User: The target is an LXG domain-containing protein from Limosilactobacillus: MEDYIDQHSQQTTQTGKTVTTNNGQTEYLENKEEFIRTFTSLGIKTEDLSKAEGNEWRNAIRNEGENFSASASVKKIEDNHRSEIIKVKELSDQLHQLDQKIQQNNYPSKADKETIHEAYLNLKHFATHATDLGGSFETYVQEHNDLDRKMGDSAEALKDL

The starting minibinder is: MSFFSLSNENLTEEEKETYRKAREAFKKGDADELARIAREKGAKIKNKRLLIILELFARFDKQ

The two are predicted to dock like this:
Amino acid sequence: MEDYIDQHSQQTTQTGKTVTTNNGQTEYLENKEEFIRTFTSLGIKTEDLSKAEGNEWRNAIRNEGENFSASASVKKIEDNHRSEIIKVKELSDQLHQLDQKIQQNNYPSKADKETIHEAYLNLKHFATHATDLGGSFETYVQEHNDLDRKMGDSAEALKDL
Amino acid sequence: MSFFSLSNENLTEEEKETYRKAREAFKKGDADELARIAREKGAKIKNKRLLIILELFARFDKQ
């Protein structure tokens, strides 16, 4: 295997430019570190956004009582957080791209790729929860708690990678 | 405090304060503060999930 990779590097008569392509290990390790970095930063941003939105939703229910309109309140909350919603979506797209590169790489084990892909899916669901508000307030809070727990599970799995 | 479900953990008051400081240092990118927290508080932390999260925060200062 190592000789096969060396053959490809020597055969192309290039220097270091294609080493990362011919050595999937270096590209994988760099993408993995960036994935874990983006996962952690995005996880904090998503949690902060979701908690702020949930608090505003609770306040809307308390202040409007039986005149509460979920669709109008959710729209106003989303409008108030538009810049953070956009940032969470941008980082979620970046994490998706990193996951795709890792899944296409043949250096990591199947188990490691499964751990990374599951972490991406958990964060994707959390980001969707925080950027596309819907359902009831009670369901929103339960979803936050469930998704936050899954983020912790993924963080534990990623720590040893 | 609810990052990665830490709100459901039985954290001591010192562990809660350590997490708060680490979270703020992480959000600011303050690698020196994260390293100081790890040196001064790491051996006193018993909660497994908190240790994992602090390790992830410290890993992010690599670049």

Where do they meet?

Model: On a helical surface formed by target residues 33–51 and 144–159, where nonpolar I36, I44, M151 and A155 lie among charges such as E47, D48, D148 and E156. The binder uses its N-terminal loop, helix 1 and helix 3. Every structure, gain, loss and tie described here is a computational estimate, not a measurement.

User: What does S5G+I52T do in the first round?

Model: It is predicted to be beneficial and becomes the parent sequence. In the loop, glycine gives up serine's contacts with target R149 but makes a backbone-to-backbone hydrogen bond with target D148. On helix 3, threonine keeps isoleucine's contacts with target E156 and K159 and adds A155. Neither swap can be credited alone.

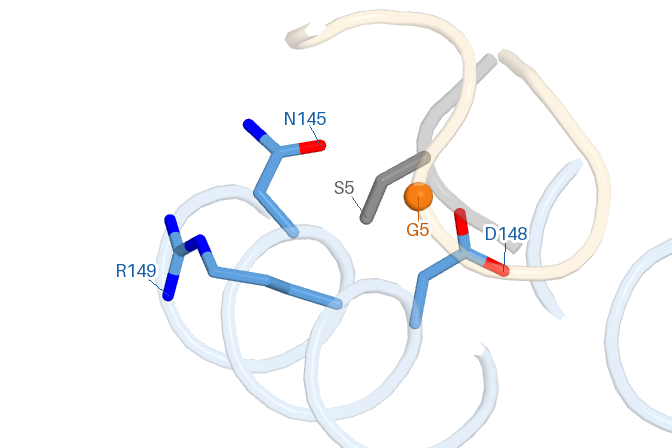
Close-up of S5G by target N145, D148 and R149, with the old side chain gray, the new one orange and target residues blue. Dashes in these pictures mark polar contacts in a single prediction; the text follows the consensus of the predictions, so the two can differ.

User: What about F4L+L6K in the loop?

Model: The calculation disfavors it, so the parent stays. Binder F4 lies against target F39, M151, G152 and A155, whereas leucine finds no lasting contact. Neither does K6, though L6 only grazes target D148. Losing the ring is a plausible cause, but the swaps come together.

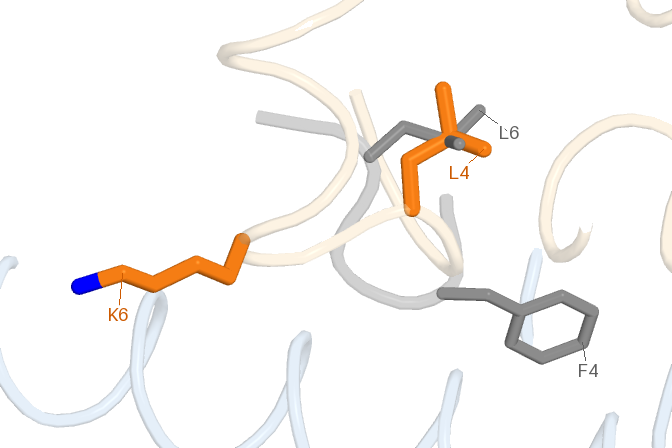
Close-up of F4L+L6K, with the old binder overlaid on the new pose.

User: And F26Y, on helix 1?

Model: It comes out ahead in the prediction and is carried forward. Tyrosine preserves the ring's contacts with target T40, S41 and I44 and adds a hydrogen bond to the S41 backbone. The hydroxyl probably helps because it finds a partner without displacing the ring.

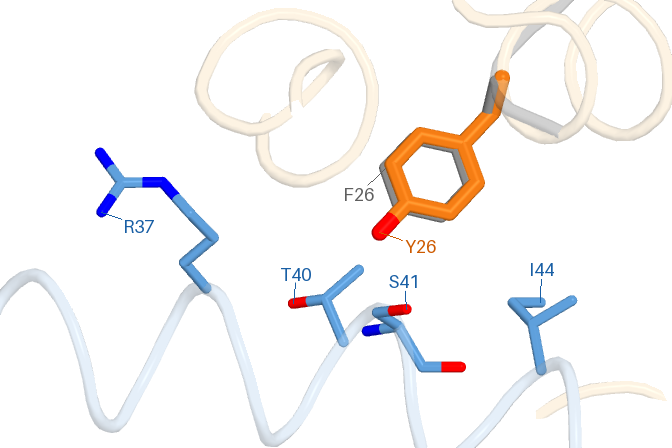
Close-up of F26Y with target R37, T40, S41 and I44.

User: How does G5A fare?

Model: It is expected to be a stronger binder and joins the parent sequence. Alanine keeps a backbone hydrogen bond to target D148, and its methyl reaches target M151. Binder F4 loses its bond to D148, but the backbones of binder L6 and S7 gain one, and binder S2 bonds to target D48. Being less flexible than glycine, alanine may also steady the loop.

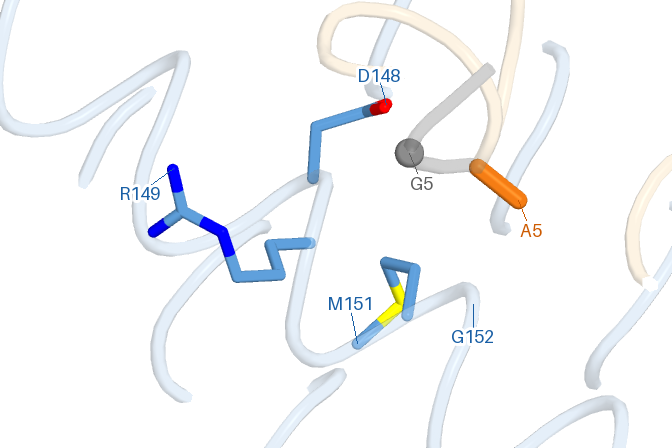
Close-up of G5A with target D148, R149, M151 and G152.

User: What happens with F60L, on helix 3?

Model: It is predicted to be neutral and is not kept. Phenylalanine rests on target E33, I36 and R37, while leucine makes no persistent contact, and binder R59 loses its salt bridge to E33. The tie suggests that this edge contributes little.

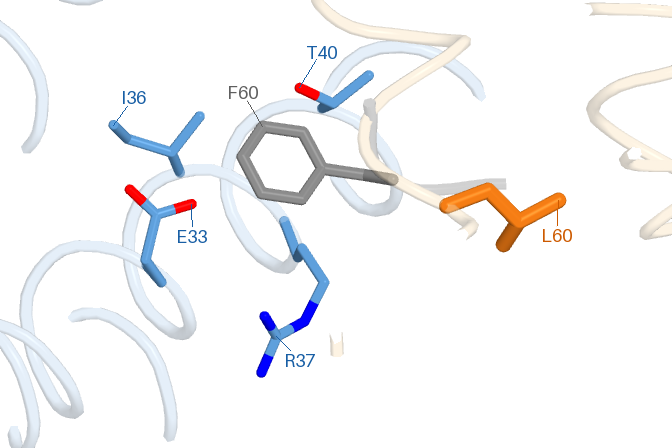
Close-up of F60L with target E33, I36, R37 and T40.

User: And S2R, at the start of the loop?

Model: It comes out behind in the prediction. Serine touches target E47 and hydrogen-bonds to target D48. Arginine might seem suited to those acids, but it only brushes E47 and a few other residues. A short polar side chain apparently fits better.

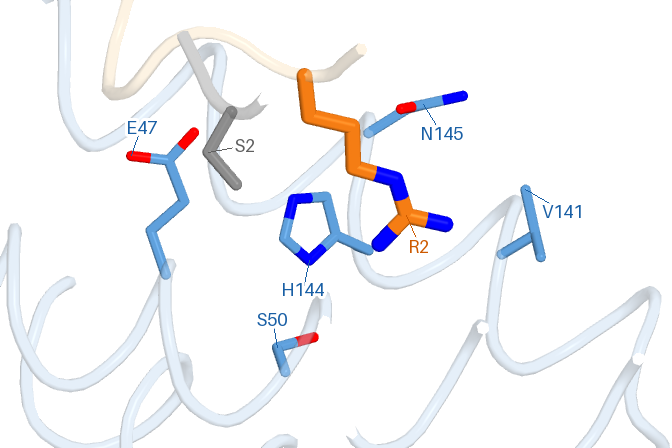
Close-up of S2R near target E47, S50, V141, H144 and N145, with the old binder overlaid on the new pose.

User: What about F57Y, on helix 3?

Model: It is predicted to be strongly deleterious. Either ring contacts target T40 and I44, but three helix 1 links disappear: binder R23 to target E47, binder K27 to target D48, and binder Y26 to target S41. Perhaps the hydroxyl cannot be accommodated without nudging that helix.

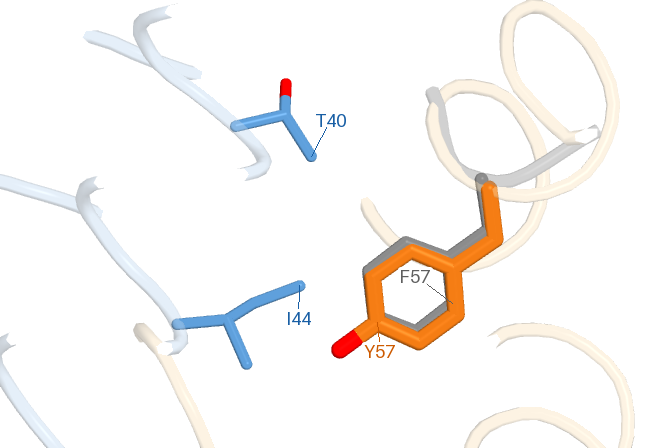
Close-up of F57Y with target T40 and I44.

User: Back in the loop, what does L6R do?

Model: The calculation disfavors it. Leucine's backbone bonds to target D148, whereas arginine loses that bond and lies against target R149, where like charges probably repel. Binder F4 also leaves target G43 and I44.

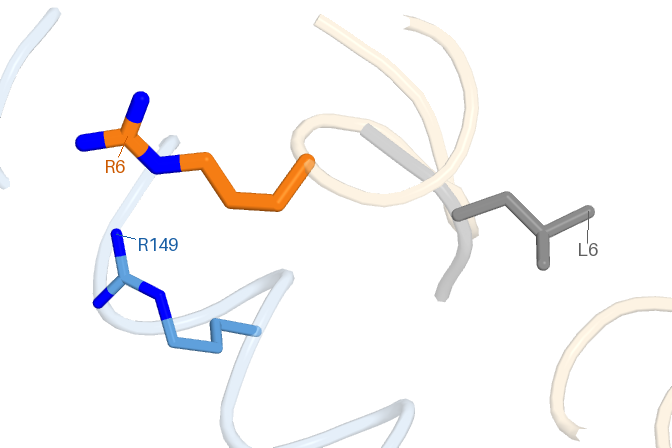
Close-up of L6R beside target R149, with the old binder overlaid on the new pose.

User: And E55Q, on helix 3?

Model: It is predicted to be harmless but no better, so the parent stands. Glutamate's salt bridge with target K159 fades to a glancing contact. At target E156, binder T52 gains a hydrogen bond while binder K48 loses a salt bridge. The K159 pairing seems dispensable.

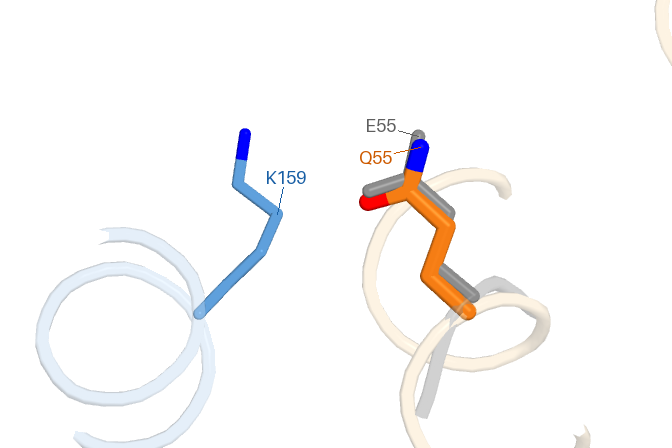
Close-up of E55Q with target K159.

User: How about A5S, restoring the loop's original residue?

Model: It is expected to be a weaker binder. Serine still bonds to target D148 through its backbone but touches target R149 instead of M151. The bonds from binder L6 and S7 to D148 vanish, as does binder S2's to target D48. Alanine's nonpolar methyl seems to position the loop better.

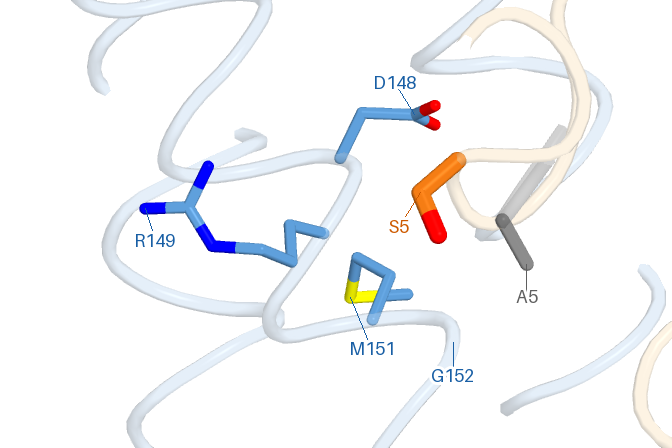
Close-up of A5S with target D148, R149, M151 and G152.

User: What does R49T do on helix 3?

Model: It is predicted to be very harmful. Arginine lies across target G152, forms salt bridges with target D153 and E156, and bonds to the target R149 backbone. Threonine only hydrogen-bonds to E156, and binder K48 loses its bridge there too. This acidic patch appears to need arginine's reach and charge.

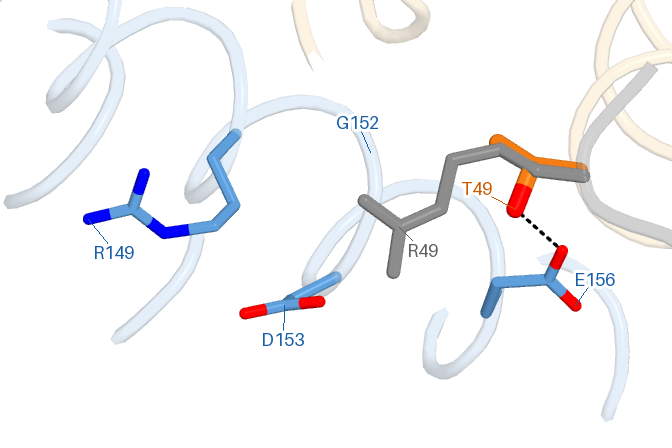
Close-up of R49T with target R149, G152, D153 and E156.

User: And A5G+E14D?

Model: The pair comes out behind in the prediction. Position 14, on helix 1, has no stable target contact either way. Glycine loses target M151, and the same three loop bonds disappear as with A5S, although binder F4 regains contacts. This fits the earlier preference for alanine, though E14D may contribute.

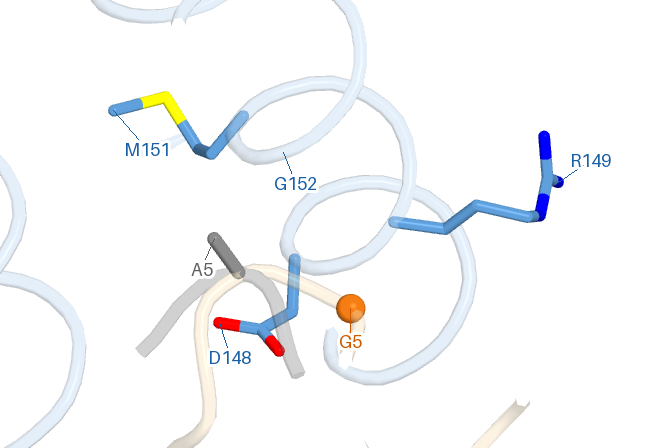
Close-up of A5G with target D148, R149, M151 and G152.

User: What about S7L+N8D, further along the loop?

Model: The calculation heavily disfavors it. Serine bonds to target D148 through both backbone and hydroxyl, while leucine, which has no hydroxyl, loses contact altogether. Aspartate trades asparagine's hydrogen bonds to target R149 and the N145 backbone for a salt bridge with R149. That bridge apparently cannot offset the losses, though the blame cannot be divided.

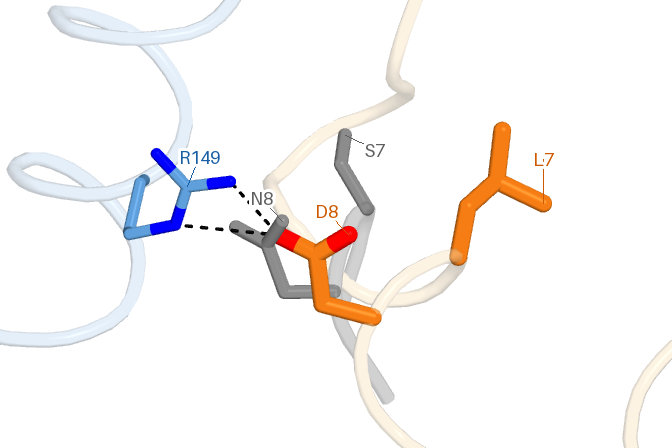
Close-up of S7L+N8D near target R149, with the old binder overlaid on the new pose.

User: How does F4T fare?

Model: It is predicted to be deleterious. In this parent, the loop's phenylalanine contacts target G43, I44, E47 and M151. Threonine merely skims target E47 and D148, the binder settles differently, and binder S7 lets go of D148. Threonine is probably too small to bridge the two target segments.

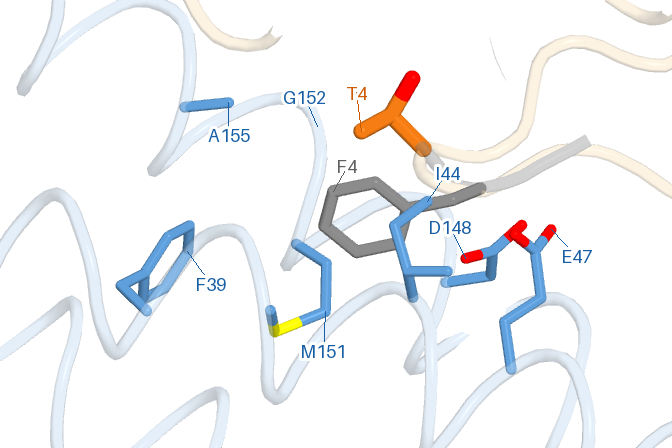
Close-up of F4T with target F39, I44, E47, D148, M151 and A155.

User: And L56A+F60Y, on helix 3?

Model: It comes out far behind in the prediction. Alanine loses leucine's contact with target A155 and hardly reaches target T40. Tyrosine keeps phenylalanine's contacts and adds a hydrogen bond to target E33, yet the loop loses links to target E47 and D48. Since position 60 tolerates leucine, a cavity at 56 is the likelier cause, but neither swap is isolated.

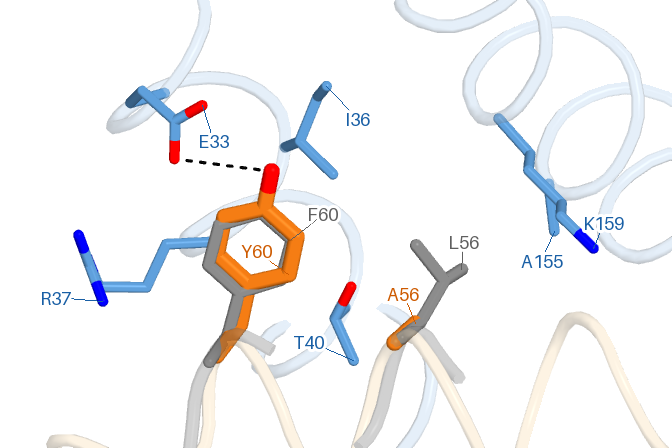
Close-up of L56A+F60Y with target E33, I36, R37, T40, A155 and K159.

User: What does F4E do in the loop?

Model: It is expected to be a much weaker binder. Glutamate holds none of the ring's contacts, and binder S2, F3 and S7 each lose a hydrogen bond. A negative charge probably suits neither the nonpolar surface of target I44 and M151 nor the nearby acids E47 and D148.

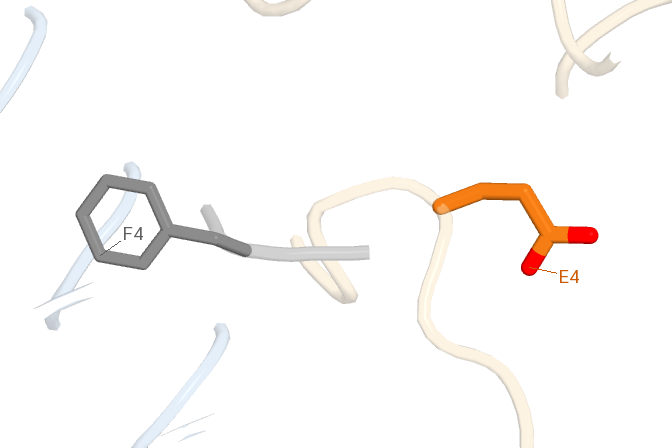
Close-up of F4E, with the old binder overlaid on the new pose.

User: Which design is best overall?

Model: The parent sequence carrying S5A+F26Y+I52T, which comes out far ahead of the start in the prediction, with a confidently modelled interface: MSFFALSNENLTEEEKETYRKAREAYKKGDADELARIAREKGAKIKNKRLLTILELFARFDKQ

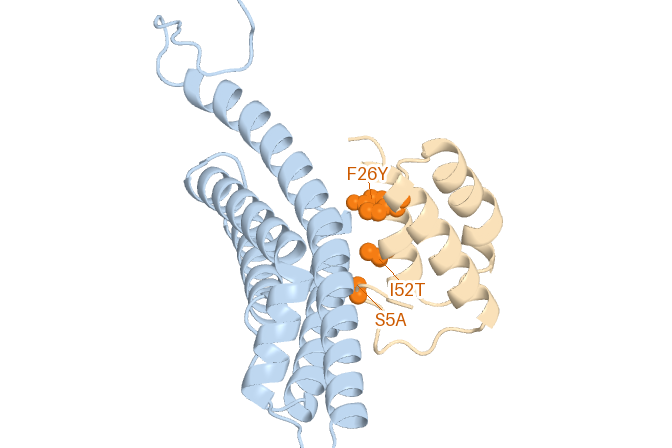
The whole final complex, with the target pale blue, the binder pale orange and side chains that differ from the start as orange spheres.

User: So what does this target want from a binder?

Model: The predictions favor a loop with phenylalanine at 4 between target I44 and M151, alanine at 5 against M151, and hydrogen bonds from positions 5–7 to target D148, with small polar serines retained at 2 and 7. Against target T40 and I44, they favor tyrosine at 26 but phenylalanine at 57. Binder R49 supplies a long positive side chain for target D153 and E156, and binder R23 and K27 pair with target E47 and D48. Keeping binder L56 against target A155 looks prudent, while positions 55 and 60 appear more forgiving.

They disfavor smaller or acidic residues at 4, arginine at 2 or 6, a hydroxyl at 5 or 57, and threonine at 49.